The target was a phosphoesterase from Desulfuromonadia, represented by a sequence that may be a single domain of the protein.

Target sequence: MKLVILSDTHGNQPLALAIIDAHGDADHIVHLGDEIDDACFLEDATGRDIVKVSGNCDCSFDSPRETLLDLEGHTVLITHGDLYNVKTGMERLKKRARAEKADIVLYGHTHLAAIDELDGILYVNPGCLKKGCEQLSYAVLTLENGSVSAKIIPASIPLS

The starting design was a minibinder of 84 residues: SEAAEYERYYARIMAKVQVLMLLRKYGRGGLPQGGKPVFDWTLEEMYEVVEELAEDFDDPEIYDLLDEIRAMMEEEAEELERYQ

In silico complex, binder last:
Amino acid sequence: MKLVILSDTHGNQPLALAIIDAHGDADHIVHLGDEIDDACFLEDATGRDIVKVSGNCDCSFDSPRETLLDLEGHTVLITHGDLYNVKTGMERLKKRARAEKADIVLYGHTHLAAIDELDGILYVNPGCLKKGCEQLSYAVLTLENGSVSAKIIPASIPLS
Amino acid sequence: SEAAEYERYYARIMAKVQVLMLLRKYGRGGLPQGGKPVFDWTLEEMYEVVEELAEDFDDPEIYDLLDEIRAMMEEEAEELERYQ
């Protein structure tokens, strides 16, 4: 099972679309918020369903602030991260992940890509796709029977 | 070159985004072309749909997008000739 994970697109739909096209074999596309309207736009453009959560810049009309999924026996917590103040530390998010018995946590908000394993839980932040961010990136998560791997993949816009 | 090919590919992505933005602006954001999503449209299909918008709305963004799509269609035709 392959997931493509995007976050903090802030109106950069062209780059997000290019990423989705490059990973046409993805089983799931996840958008971690900021902005949820970008995820809705991507669904309309591609005809694909996107797992999406609202961020701090979003009005939560049609999407939850976080979601819990069971994917190939793994409990996946999907959240933007602002509810847990991830810019100031990971302690609140770790507490939430333990309470939900999560195996994997997908979060954003910091605009900083990261993969961390903390107390047996894998934390993945895909980074940011906002035009003007110093480094643009997304994440690929692979779930194979009994195995989990994550990669941060750099992205670029062809014109300066 | 690889950079030039990615640049052209990305320009087509941007054109598809602009097509969908215009469709949503004028309340036509459903799935025209028989339910086929915009991302799967050919340049010719994009041109046809935007041309239909031009029949109903006098908007410079529509005319600019038609010119952009036409230029891409001409570029594609020139590339095909080089494979003769």
């Amino acid at each position: 099972m392959k997931l493509v994970i995007l976050s903090d697109t802030h109106g950069n739909q062209p780059l997000a679309l290019a990423i989705i096209d490059a990973h046409g074999d993805a089983d799931h596309i996840v958008h971690l918020g900021d902005e949820i309207d970008d995820a809705c736009f991507l669904e309309d453009a591609t005809g694909r369903d996107i797992v999406k959560v609202s961020g701090n810049c979003d009005c939560s009309f049609d999407s939850p602030r976080e979601t819990l999924l069971d994917l190939e026996g793994h409990t996946v917590l999907i959240t933007h991260g602002d509810l847990y103040n991830v810019k100031t530390g990971m302690e609140r998010l770790k507490k939430r992940a333990r309470a939900e018995k999560a195996d994997i946590v997908l979060y954003g908000h910091t605009h900083l890509a990261a993969i961390d394993e903390l107390d047996g839980i894998l934390y993945v932040n895909p980074g940011c796709l906002k035009k003007g961010c110093e480094q643009l990136s997304y994440a690929v998560l692979t779930l194979e029977n009994g195995s989990v791997s994550a990669k941060i993949i750099p992205a670029s816009i062809p014109l300066s | 070159s690889e950079a030039a090919e990615y640049e052209r590919y990305y320009a087509r992505i941007m054109a598809k985004v602009q097509v969908l933005m215009l469709l949503r602006k004028y309340g036509r954001g459903g799935l025209p072309q028989g339910g086929k999503p915009v991302f799967d449209w050919t340049l010719e299909e994009m041109y046809e749909v935007v041309e239909e918008l031009a029949e109903d709305f006098d908007d410079p963004e529509i005319y600019d997008l038609l010119d952009e799509i036409r230029a891409m269609m001409e570029e594609e035709a020139e590339e095909l000739e080089r494979y003769q």

The site on the target comprised two helical stretches, one bearing Q13, P14, L15, L17, A18 and D21 and the other F41, D44, A45 and T46, together with loop residues G47 and S156 to L159. The binder met this surface with its first helix and a loop containing its residues P37 and F39. All structures and outcomes described here were computed, and none was checked by experiment. Each mutant was made from, and compared with, the best design up to that point, termed the incumbent.

## Mutant 1: position 10

Changing Y to M at position 10, in the binder's first helix, left predicted binding about the same. Y10 had lain against target residues P14, L15, A18, I157 and P158 and formed a hydrogen bond to the L15 backbone. Methionine reached only P14 and A18, and the binder's E7 lost its contact with the target's P158. The contacts did not explain why these losses cost so little, although methionine did preserve a largely nonpolar side chain. The starting design remained the incumbent.

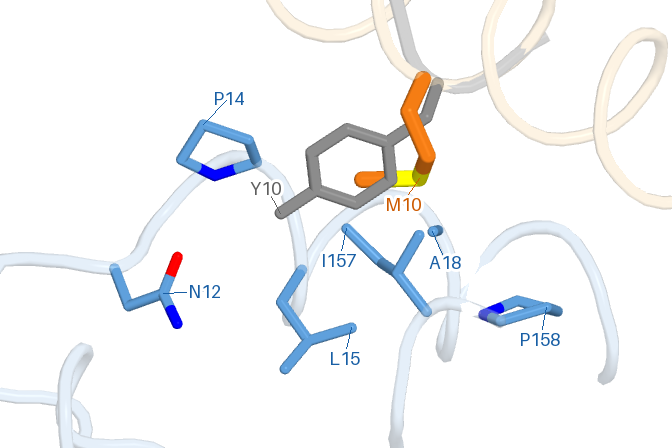
Y to M at position 10, with the old side chain in gray, the new one in orange and target residues including P14, L15, A18, I157 and P158 in blue. In every panel, a dashed line is a polar contact in that particular model; only those that persist from model to model count as bonds in the text.

## Mutant 2: positions 13 and 24

The mutant combining I to W at position 13 with R to I at position 24 ranked far lower than the incumbent and was discarded. In the first helix, I13 had rested on the target's P14 and L17, while R24 had lain against the target's F41 and formed a salt bridge with D44. The mutant could not be placed reliably on the target. Tryptophan may have been too bulky, and isoleucine could not supply a positive charge, but the two effects were not separable.

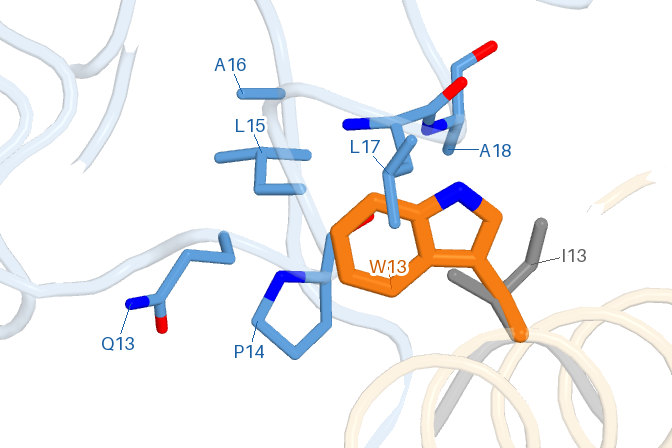
I to W at position 13, with the mutant laid onto the incumbent's pose, beside target residues including P14, L17 and A18.

## Mutant 3: position 13

With I to V at position 13 alone, predicted binding was far weaker. Valine is only one carbon smaller than isoleucine, yet the model no longer settled on a binding mode. This suggested that the fit against the target's P14 and L17 depended closely on side-chain size, though no new contacts were available to confirm it. I13 was retained.

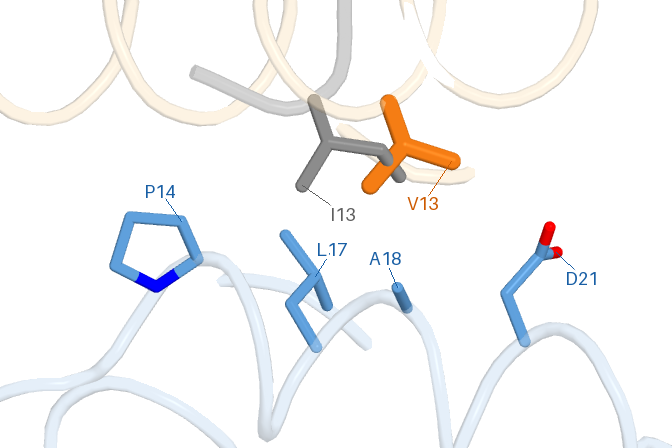
I to V at position 13, near target residues P14, L17, A18 and D21.

## Mutant 4: positions 7 and 14

E to D at position 7, together with M to A at position 14, scored below the incumbent. Both mutations shortened side chains in the first helix. E7 had packed against the target's P158 and M14 against its P14, whereas the replacements only grazed these prolines. Reduced coverage of the nonpolar rings was a plausible cause, with neither mutation singled out, and the pair was dropped.

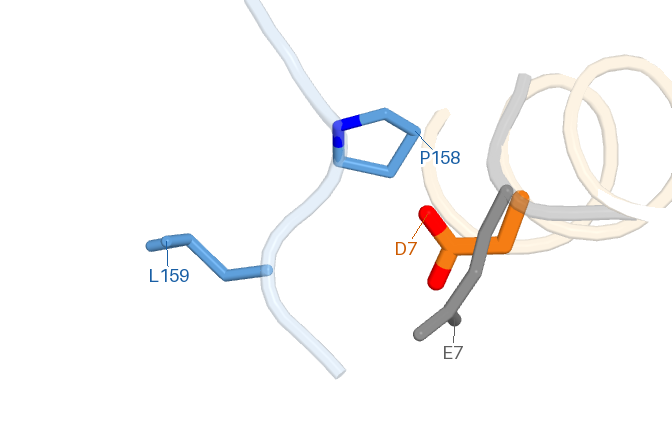
E to D at position 7, beside target residues P158 and L159.

## Mutant 5: positions 7 and 14

Pairing E to N at position 7 with M to R at position 14 made no appreciable difference to the ranking. N7 only brushed the target's P158 and S160, but R14 kept the contact with the target's P14, presumably through the aliphatic part of its side chain. Set beside the previous mutant, this hinted that reach at position 14 mattered more than at position 7. The incumbent was unchanged.

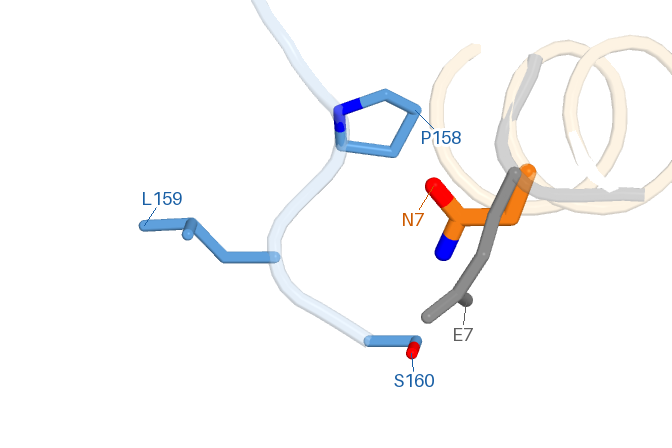
E to N at position 7, near target residues P158, L159 and S160.

## Mutant 6: position 37

The mutant with P to N at position 37, in the binder's loop, scored level with the incumbent. Proline had touched the target's T46 and G47; asparagine touched only T46. The binder's V38 gained contacts with the target's L17 and A45 and took over from F39 the backbone hydrogen bond to A45. Meanwhile, the binder's L20 lost contact with the target's D44, and R24 with F41. Gains and losses appeared to cancel, and the proline stayed.

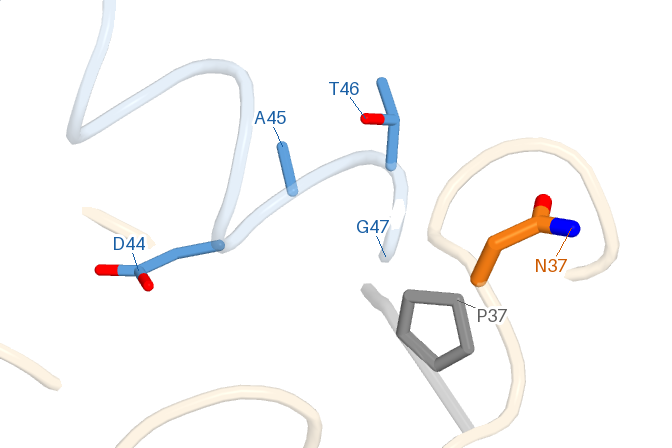
P to N at position 37, alongside target residues D44, A45, T46 and G47.

## Mutant 7: positions 20 and 39

L to I at position 20, made with F to Y at position 39, was predicted to bind far more weakly. In the helix, I20 kept leucine's contacts with the target's F41 and A45 but not with D44. In the loop, F39 had packed against the target's L17 and D21. Tyrosine kept the D21 contact and the backbone bond to A45, and added a hydrogen bond to D21, but lost L17. The new bond evidently did not compensate for the altered packing, although the responsible mutation was not identified. Neither was kept.

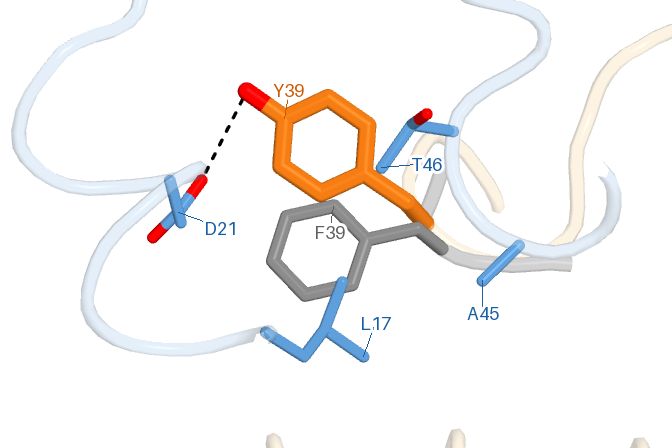
F to Y at position 39, with target residues L17, D21, A45 and T46.

## Mutant 8: position 9

Predicted binding was weaker after Y to R at position 9. This helix tyrosine had formed a hydrogen bond with the target's D21. Arginine could in principle have paired with that carboxylate, but it made no persistent contact with the target. The binder's Y10 also lost its bond to the target's L15 backbone, while I13 gained a contact with A18. A complementary charge seemed no substitute for a well-placed hydroxyl, and Y9 remained.

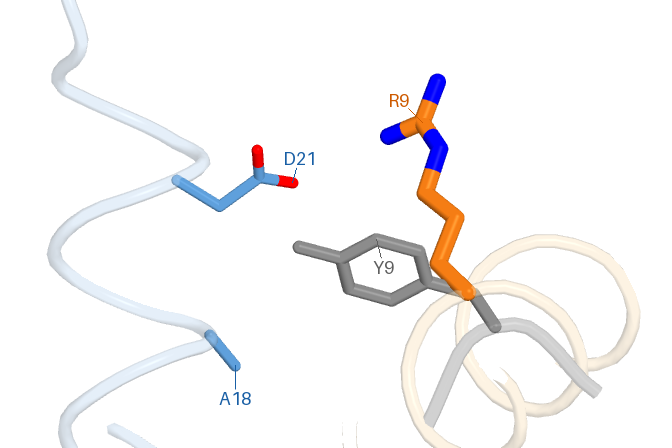
Y to R at position 9, near target residues A18 and D21.

## Mutant 9: positions 20 and 31

A mutant carrying L to Y at position 20 and L to Q at position 31 ranked lower. Y20 lay against the target's F41 and formed a hydrogen bond to D44, but lost A45. In the loop, the faint contact of L31 with the target's D44 disappeared with glutamine. The binder's R24 lost both its F41 contact and its salt bridge, possibly because the larger tyrosine competed for the same patch. Both mutations were set aside.

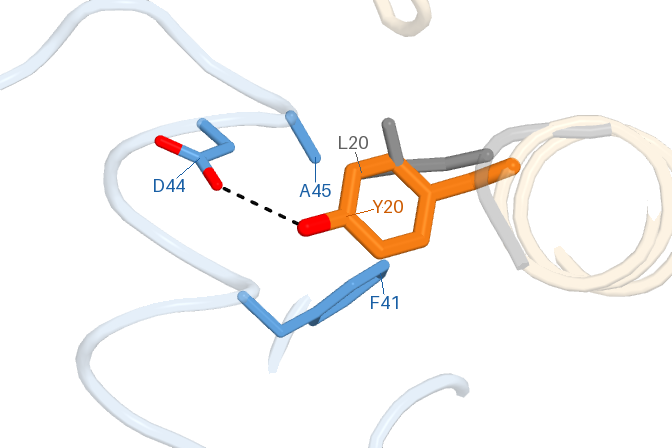
L to Y at position 20, facing target residues F41, D44 and A45.

## Mutant 10: position 24

On its own, R to M at position 24 scored far below the incumbent. No dependable placement on the target emerged. Methionine could in principle cover the target's F41, but like the isoleucine tried earlier it had no charge to offer D44. The salt bridge was therefore probably an important anchor, and R24 was preserved.

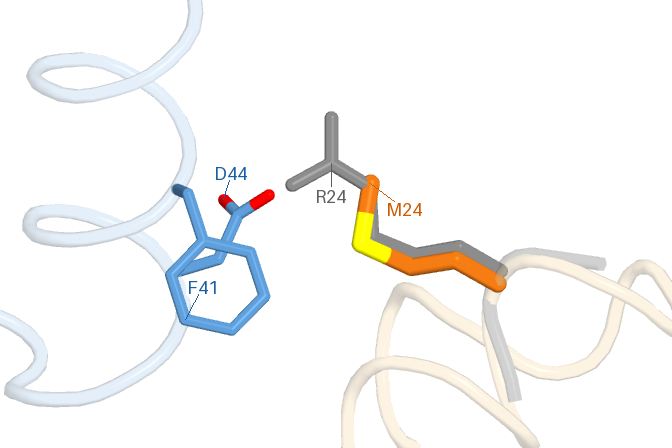
R to M at position 24, beside target residues F41 and D44.

## Mutant 11: positions 10 and 14

Y to F at position 10, combined with M to I at position 14, was predicted to bind more tightly. Phenylalanine kept tyrosine's packing against the target's P14, L15, A18, I157 and P158 while giving up the hydrogen bond to L15. Isoleucine, like methionine, rested on the target's P14. The contacts alone did not account for the gain. A fully nonpolar ring and a less flexible neighbour may have suited this hydrophobic patch, but neither was tested alone. This mutant became the incumbent.

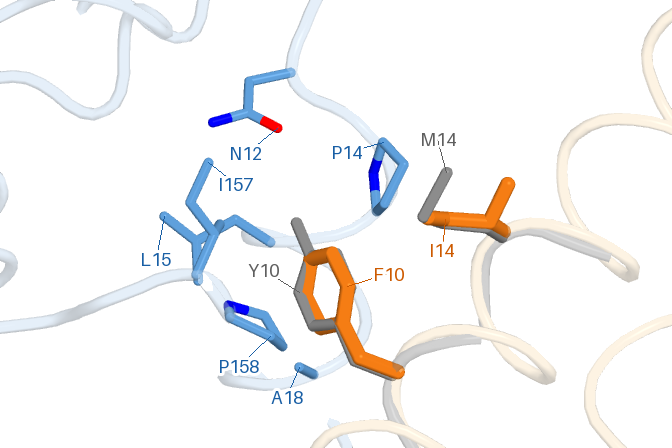
Y to F at position 10 and M to I at position 14, against target residues including P14, L15, A18, I157 and P158.

## Mutant 12: position 10

When F to E at position 10 was introduced, the design ranked far lower than the new incumbent. The ring had spanned the nonpolar patch formed by the target's P14, L15, A18, I157 and P158, and with glutamate the binding mode became uncertain. Since tyrosine, methionine and phenylalanine had all been accommodated, the likely cause was the cost of burying a charge. F10 was kept.

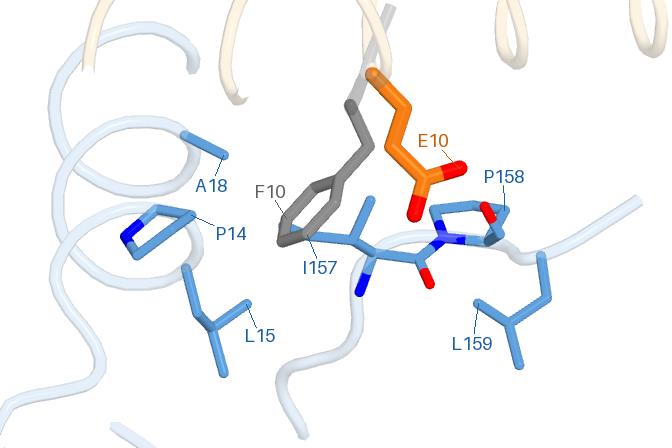
F to E at position 10, near target residues including P14, L15, A18, I157 and P158.

## Mutant 13: position 9

Y to F at position 9 gave weaker predicted binding. The ring packed against the target's A18 and D21 but could no longer donate a hydrogen bond to D21. Both replacements at this position had lost that bond and ranked lower, which suggested that this hydroxyl, unlike the one at position 10, was needed. The incumbent retained Y9.

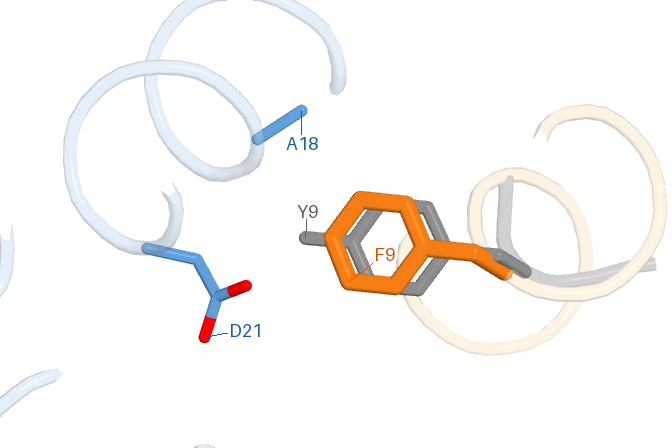
Y to F at position 9, beside target residues A18 and D21.

## Mutant 14: positions 14 and 17

With I to L at position 14 and V to T at position 17, the mutant scored below the incumbent. The binder's L14 still met the target's P14. T17 kept valine's contacts with the target's P14 and F41 but lost Q13, and the binder's R24 gained a salt bridge with the target's D37. A hydroxyl between two nonpolar rings may have been unfavourable, though leucine could also have contributed. Neither mutation was carried forward.

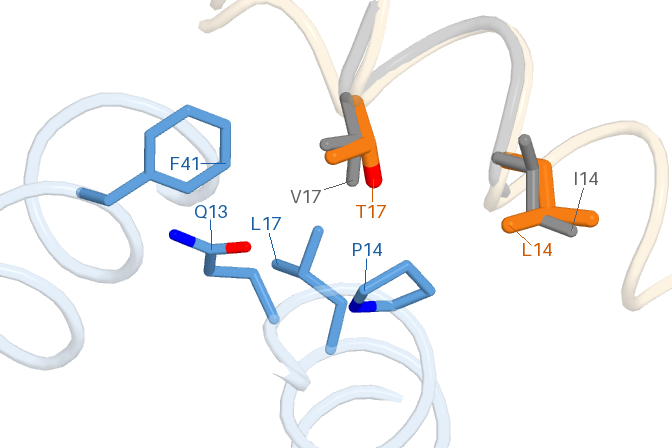
I to L at position 14 and V to T at position 17, with target residues Q13, P14, L17 and F41.

## Mutant 15: position 39

The mutant with F to L at position 39 ranked higher than the incumbent. Leucine preserved the contacts with the target's L17 and D21 and the backbone bond to A45, and also reached T46. The binder's V38 gained a backbone hydrogen bond to the target's A45, and I13 gained a contact with A18. The smaller side chain probably let the loop settle more closely against the target. This mutant became the incumbent.

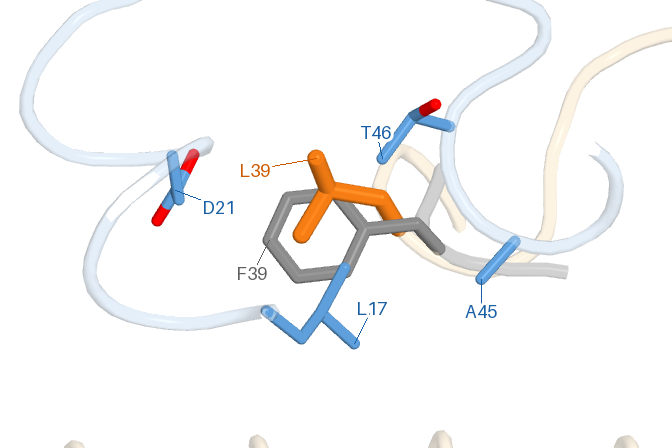
F to L at position 39, among target residues L17, D21, A45 and T46.

## The final design and the site's preferences

The best design overall carried Y to F at position 10, M to I at position 14 and F to L at position 39. It ranked far higher than the starting design, and its interface was predicted with confidence.

Final sequence: SEAAEYERYFARIIAKVQVLMLLRKYGRGGLPQGGKPVLDWTLEEMYEVVEELAEDFDDPEIYDLLDEIRAMMEEEAEELERYQ

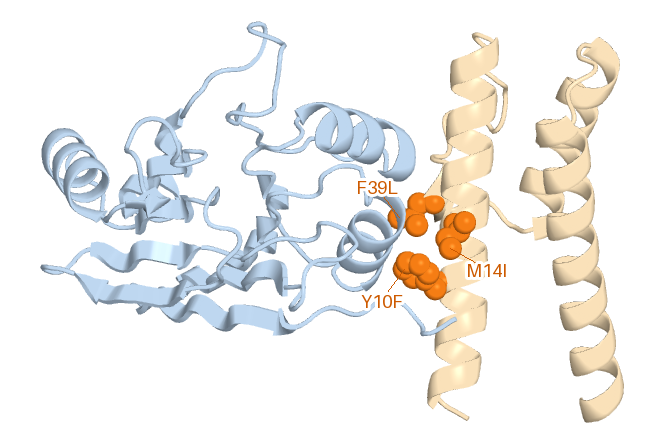
The whole final complex, with the target in pale blue, the binder in pale orange and the side chains that differ from the start as orange spheres.

The predictions favoured a nonpolar helix face flanked by specific polar contacts. On the binder, that meant a large uncharged residue at position 10, with phenylalanine in the best design, and isoleucine at 13 against the target's P14 and L17. Y9 supplied a hydrogen bond to the target's D21, and R24 a salt bridge to D44. In the loop, leucine at 39 was preferred, with the backbone bonded to the target's A45. Evidence from paired mutations pointed less firmly to a side chain at 14 long enough to cover the target's P14, and to valine at 17 and leucine at 20 against its F41. Positions 7 and 37 appeared more tolerant.

The predictions argued against a negative charge at position 10, shortening I13, removing the charge at 24 and giving up the hydroxyl at 9. They also cautioned against trading packing for a new hydrogen bond, since the double mutants that did so with tyrosine at 20 or 39 both ranked lower.